# Shaping a minibinder for a Streptomyces acyl carrier protein

The target is an acyl carrier protein from Streptomyces: MDELMTRVADIARRHLPPESSTALSDPDAELTAAGLESLLVVALLVDLEQELSVTFPAELIQWDTFRSVRSISRAVAGLRPAPATGDTTA

The starting binder has 88 residues: SNEAKKYLRIKLDQAEEDLKEAREAIENGEEDEEEIKERLKSILYNLLFAVVKAGDELEEEDIEEIDELIDDVFEVIEFFIKFYGINN

This is the structural model for those sequences.
Amino acid sequence: MDELMTRVADIARRHLPPESSTALSDPDAELTAAGLESLLVVALLVDLEQELSVTFPAELIQWDTFRSVRSISRAVAGLRPAPATGDTTA
Amino acid sequence: SNEAKKYLRIKLDQAEEDLKEAREAIENGEEDEEEIKERLKSILYNLLFAVVKAGDELEEEDIEEIDELIDDVFEVIEFFIKFYGINN
Repeated sequence: MDELMTRVADIARRHLPPESSTALSDPDAELTAAGLESLLVVALLVDLEQELSVTFPAELIQWDTFRSVRSISRAVAGLRPAPATGDTTA
Repeated sequence: SNEAKKYLRIKLDQAEEDLKEAREAIENGEEDEEEIKERLKSILYNLLFAVVKAGDELEEEDIEEIDELIDDVFEVIEFFIKFYGINN
């Protein structure tokens, strides 16, 4: 969780104003307050898919998912294969 | 340049039409769920690509229009979830 959230924060930082760096240290901080706008959500989405090797289904492409580093990280964790008990293909 | 601005306008108009068609398809049940999901994501990716291609030619009013259109896509996605969520 901490490693994934750190990685997500690093990716999100590329898409936000420099003054927002302290906000991204708090995984619960609202990203809209840090300057995340709808276009930047799409740019962040693409970077997350490429760098974390996940595919966001359309139903997760919503503001609920992109409210904070924690919410993004939970979505990504749910998209990754479970290590021991998953029976779905990735 | 005028070429980049014309390209952006064409892409915005295409995205608006694609979104309208996706919304109608959801309401009428005309496409399966996977096709609708792919259309919605494609609209978002095409809009992002148009922004990147426009680069320095992008004006503030263009950004506002693009943000508004992406918000509309998010609303259609939420609408999709409500209509087809019982099928998942």

The site centers on the target's hydrophobic L39, V42, V46 and I61, bordered by its acidic E37, D47, E49 and E59. The binder meets it with helices 2 and 3. All structures and outcomes here are computed predictions that no experiment has checked.

Each step mutates the working design, meaning the best binder so far.

## The two contact helices

Would K41E+I77V be preferred over the starting design for engaging the target? No, it is predicted to bind far worse. Binder K41 forms a salt bridge with target E49 and a hydrogen bond to the target's F56 backbone, while binder I77 rests on target I61. Glutamate probably repels target E49, but the variant has no reliable placement to inspect.

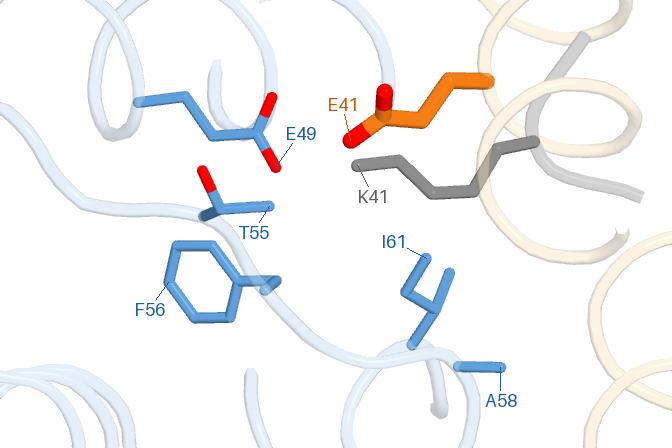
K41E near target E49, F56 and I61, with the old side chain gray, the new one orange and target residues blue. The close-ups each come from a single predicted structure, whose polar contacts are dashed; the text goes by what most predictions agree on, which may be fewer bonds.

Does Y45L+E78G+N87S improve complementarity at the interface? No, predicted binding worsens. Binder Y45 lies against target V46 and hydrogen-bonds to target E49; leucine only grazes the valine. Glycine loses a faint contact with target Q62 and may weaken helix 3, while binder position 87 makes no lasting contact.

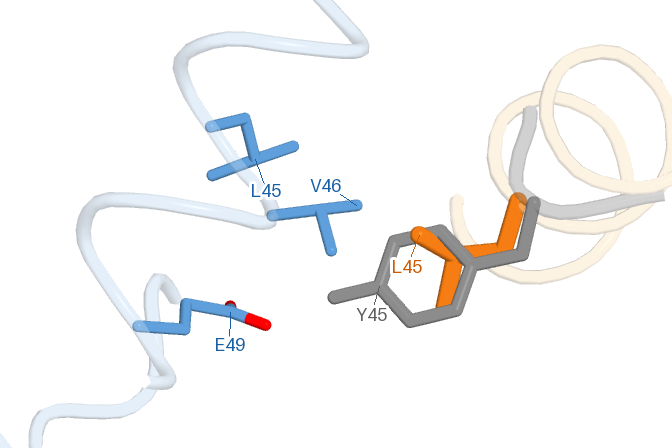
Y45L beside target L45, V46 and E49.

How would you describe the impact of L44M+I77W+E78R on binding? Strongly negative, by prediction. Binder L44 fits against target V42 and I61, and binder I77 also meets that isoleucine. Tryptophan may crowd this patch, though the variant docks too uncertainly to tell.

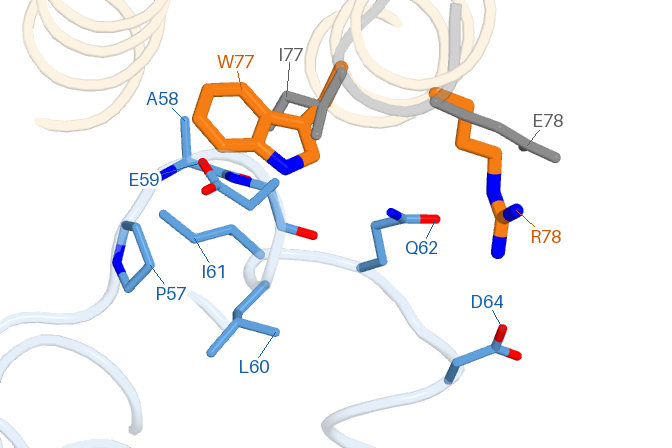
I77W+E78R laid onto the earlier design's pose, near target E59, I61 and Q62.

## The acidic rim and the central patch

Would you estimate that V52R+D67N improves, impairs or maintains binding? It is predicted to improve it. Binder D67 sits near the like charge of target E37. Asparagine hydrogen-bonds to that glutamate and keeps the bond to the target's L39 backbone, plausibly relieving repulsion. Binder R52 adds glancing contacts with target A43 and D47. Both mutations enter the working design.

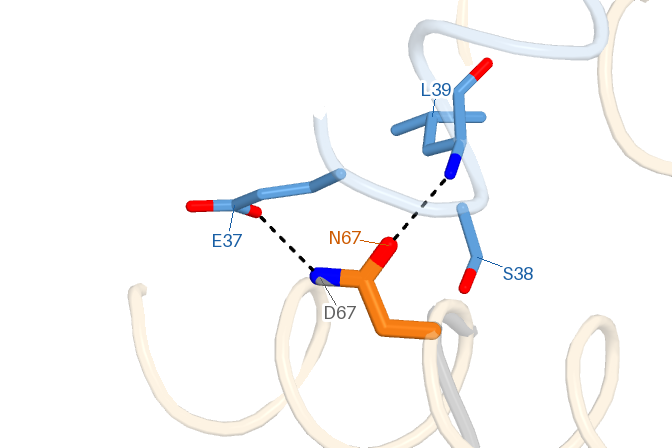
D67N beside target E37, S38 and L39.

What does L48Y+R52L do to affinity? Nothing meaningful; predicted affinity holds steady. Tyrosine covers target V42, A43 and V46 as binder L48 does. Binder position 52 loses its light contacts, and binder K41 leaves target A58. The patch seems to tolerate a ring, but neither mutation is kept.

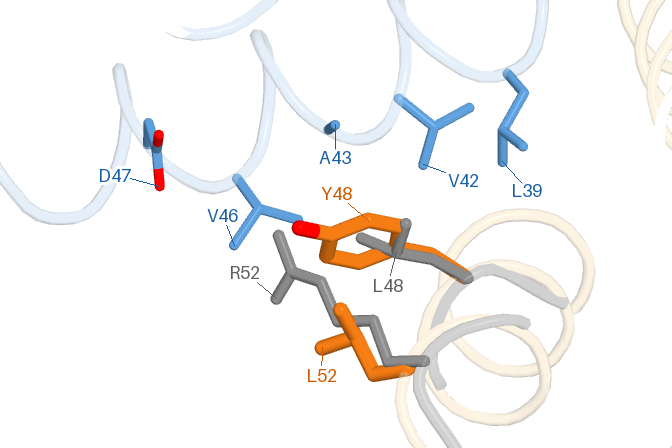
L48Y+R52L facing target V42, A43, V46 and D47.

Would K41R+N67A+F74H be preferred over the working design? No, its modelled binding is far worse, with no dependable pose. Binder F74 normally nestles among target S38, V41, I61 and W63, a largely nonpolar pocket that may suit histidine poorly. Alanine cannot make the side-chain hydrogen bonds of binder N67, and arginine may not fit where binder K41 does.

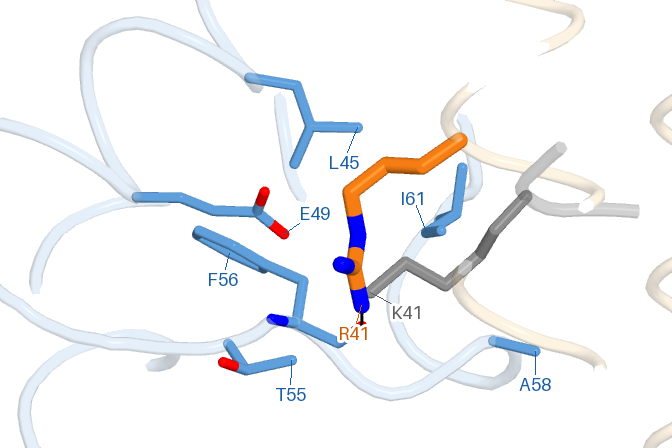
K41R near target E49, F56, A58 and I61.

Does E33K+I81K+F83A make the interface more complementary? Yes, predicted binding improves. Binder K81 keeps the isoleucine's packing against target E59 and adds a hydrogen bond to target Q62, while binder I86 also settles against target E59. Lysine's long, positively tipped chain plausibly suits this acidic edge. Binder positions 33 and 83 make no stable target contact but could contribute indirectly. All three mutations are carried forward.

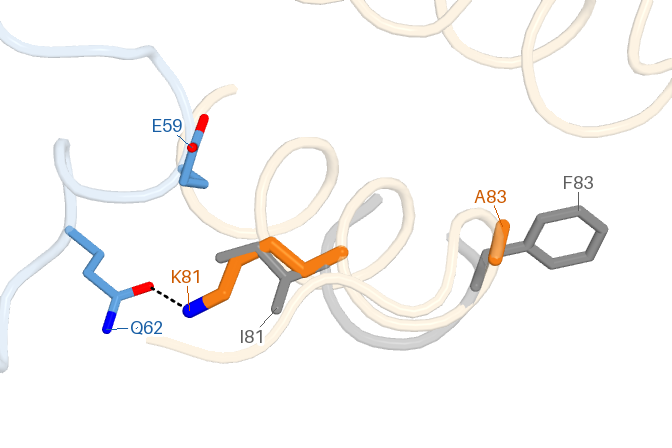
I81K+F83A, shown with target E59 and Q62.

What impact does G29K+D32S+Y45L have on binding? A negligible one is predicted, so the working design stands. The two loop mutations stay clear of the target. Binder L45 again gives up the hydrogen bond to target E49, and binder K41 slips off target A58. The tyrosine thus looks dispensable here, which suggests that the earlier loss with Y45L owes something to its companions or background.

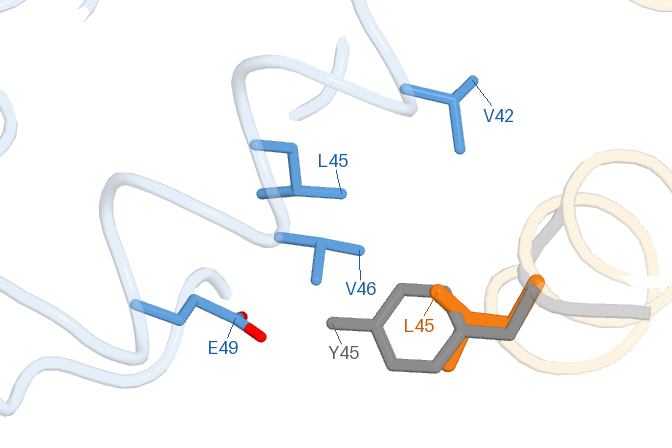
Y45L near target V42, V46 and E49.

## The hydrophobic center and its surroundings

Should L44A+L48V+I66H improve, impair or maintain binding? It is expected to impair it severely. The two binder leucines together cover target V42, A43, V46 and I61, and binder I66 leans on target L39. No convincing complex emerges, perhaps because shorter side chains leave gaps and histidine brings polarity to an oily surface.

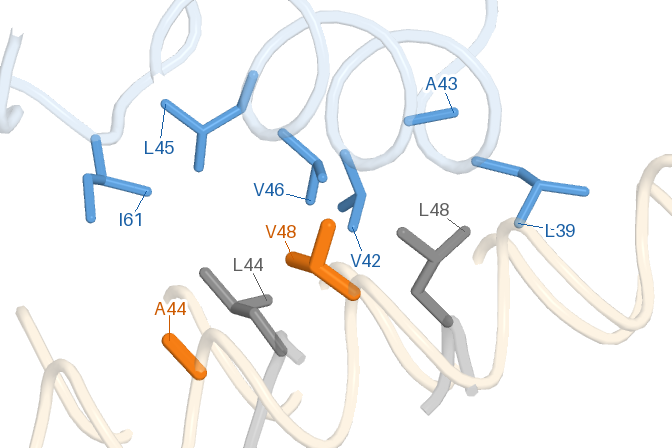
L44A+L48V opposite target V42, A43, V46 and I61.

What does K37V+L40V+N67V do to affinity? It lowers the predicted affinity. Binder position 37 loses its salt bridge to target E59, position 40 its faint touch on target A58, and position 67 its hydrogen bonds to target E37 and L39. Central packing by binder L44 and L48 also thins. New contacts, including a salt bridge from binder R52 to target D47, apparently fail to compensate.

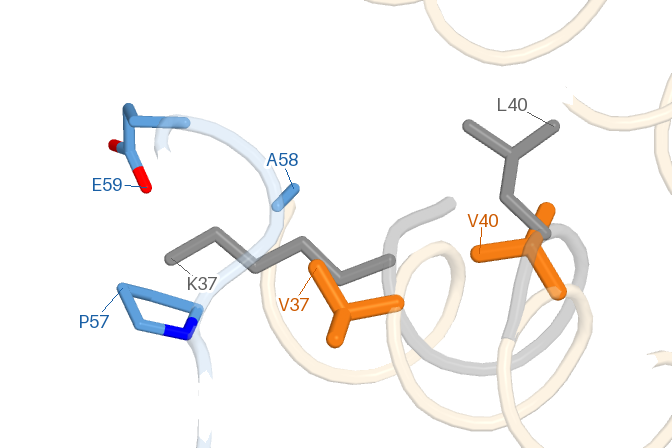
K37V+L40V near target P57, A58 and E59.

Would G29K+E60K be preferred for engaging the target? No; neither it nor the working design is predicted to bind better, and the mutations are dropped. Neither binder position holds a target contact before or after. Positive charge away from the interface seems to offer little, even against an acidic partner.

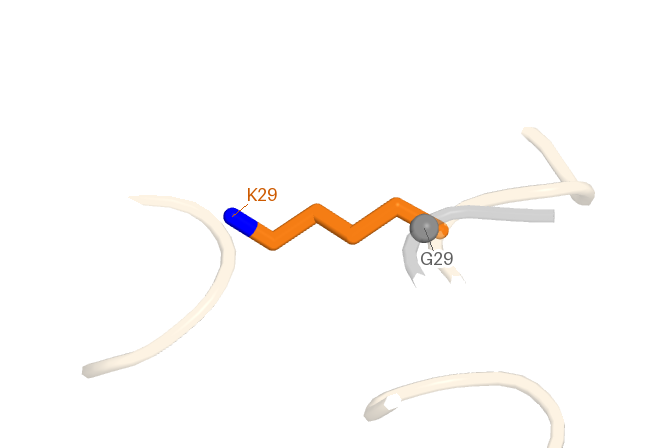
G29K, with no target residue close enough to draw.

Does L44Y+E78N improve the fit to the target? No, computed binding worsens sharply, and the binder's placement becomes uncertain. Binder L44 sits against target V42 and I61, where a bulky ring with a hydroxyl may lack room. Binder E78 only brushes target Q62, though its replacement could matter too.

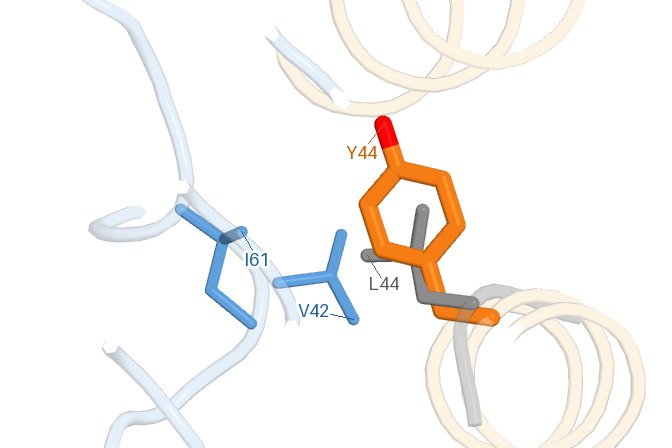
L44Y laid onto the earlier design's pose, beside target V42 and I61.

## Along helix 3, from target L39 to E59

How would you describe the effect of I66N+E78K on binding? Strongly negative in the prediction, which yields no trustworthy pose. Asparagine is probably a poor substitute for binder I66 against hydrophobic target L39. The charge reversal at binder position 78 comes with it, so the cause stays open.

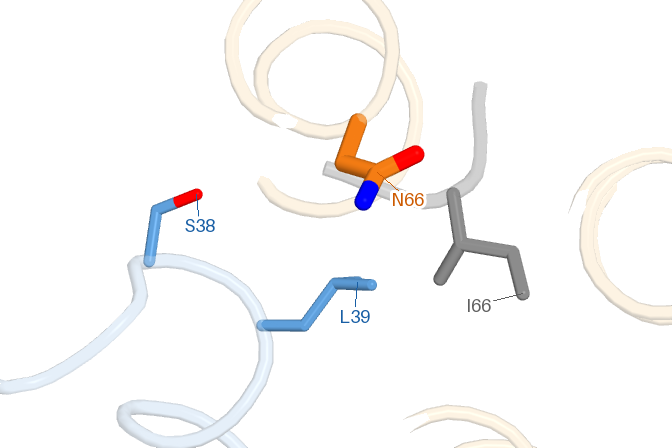
I66N beside target S38 and L39.

Is D71N+E78P likely to improve, impair or maintain binding? It is predicted to impair it greatly. Binder N71 retains the hydrogen bond to target S38, but binder positions 78 and 81 both lose touch with target Q62. These modest changes hardly explain so large a drop; proline may distort helix 3.

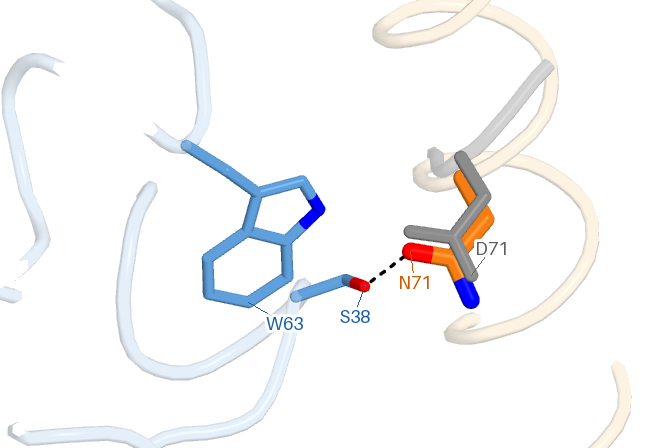
D71N near target S38 and W63.

What happens to affinity with I66A+I77V+K81R? Modelled affinity falls. Binder A66 no longer reaches target L39, and binder V77 keeps target E59 but loses target I61. Binder R81 trades the hydrogen bond to target Q62 for one to the target's E59 backbone. Lost hydrophobic packing is a plausible cause.

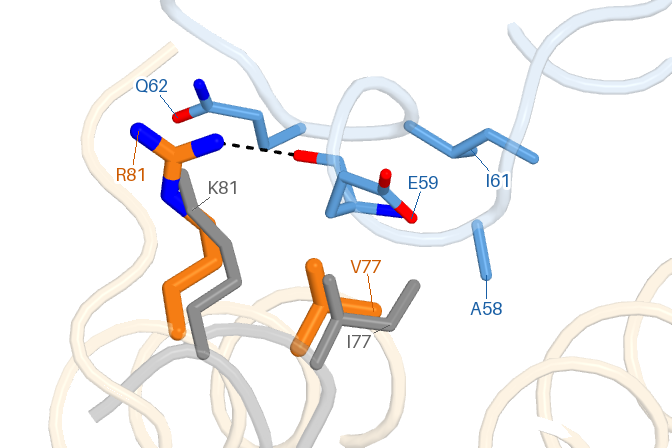
I77V+K81R near target E59, I61 and Q62.

Would N2G+K37G+F80W be preferred over the working design? Yes, it is predicted to bind better. Binder F80 has no lasting target contact, whereas the larger tryptophan lies against target A58 and E59. This may outweigh the salt bridge to target E59 that K37G removes. Binder position 2 stays off the interface. All three mutations are kept.

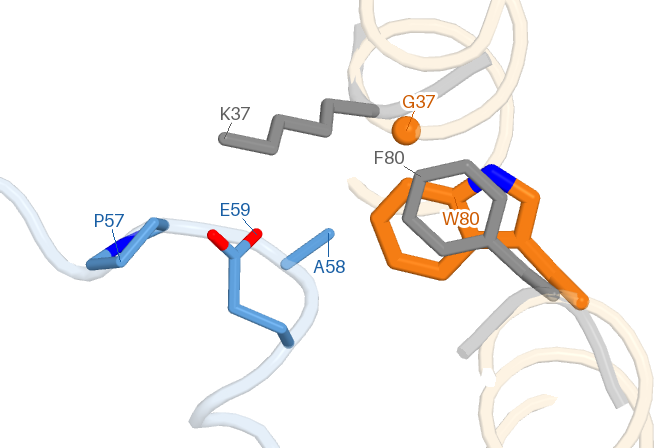
K37G+F80W beside target P57, A58 and E59.

## The whole interface

The best design carries N2G+E33K+K37G+V52R+D67N+F80W+I81K+F83A and is predicted to bind far better than the start, with a confidently modelled interface.

Its sequence is: SGEAKKYLRIKLDQAEEDLKEAREAIENGEEDKEEIGERLKSILYNLLFAVRKAGDELEEEDIEEINELIDDVFEVIEFWKKAYGINN

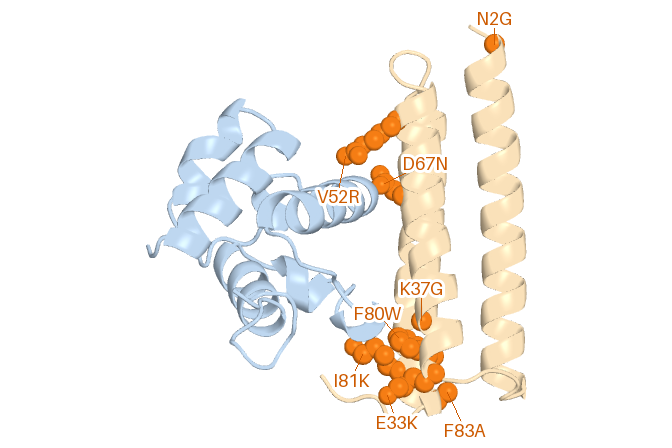
The final complex, with the target pale blue, the binder pale orange and side chains that differ from the start as orange spheres.

The predictions favor a closely fitted hydrophobic center, with binder L44, L48, V51, I66, I70, F74 and I77 covering the surface around target L39, V42, V46 and I61. Binder position 48 also appears to accept tyrosine.

At the rim, they favor hydrogen-bond donors and positive charges within reach of a partner: binder N67 at target E37, binder R52 at target D47, binder K41 at the target's F56 backbone, and binder K81 at target E59 and Q62. Binder D71 bonds to target S38, and binder W80 lays a broad ring over target A58 and E59.

Because mutations come in groups, each residue's role is an inference. With that caution, the predictions argue against shrinking the binder's central side chains or making them polar, adding large rings at 44 or 77, placing an acid at 41, or removing hydrogen bonding at 67. Every variant that replaces binder E78 also fares worse, which its faint contact does not explain, so it is best retained, with proline kept out of that helix.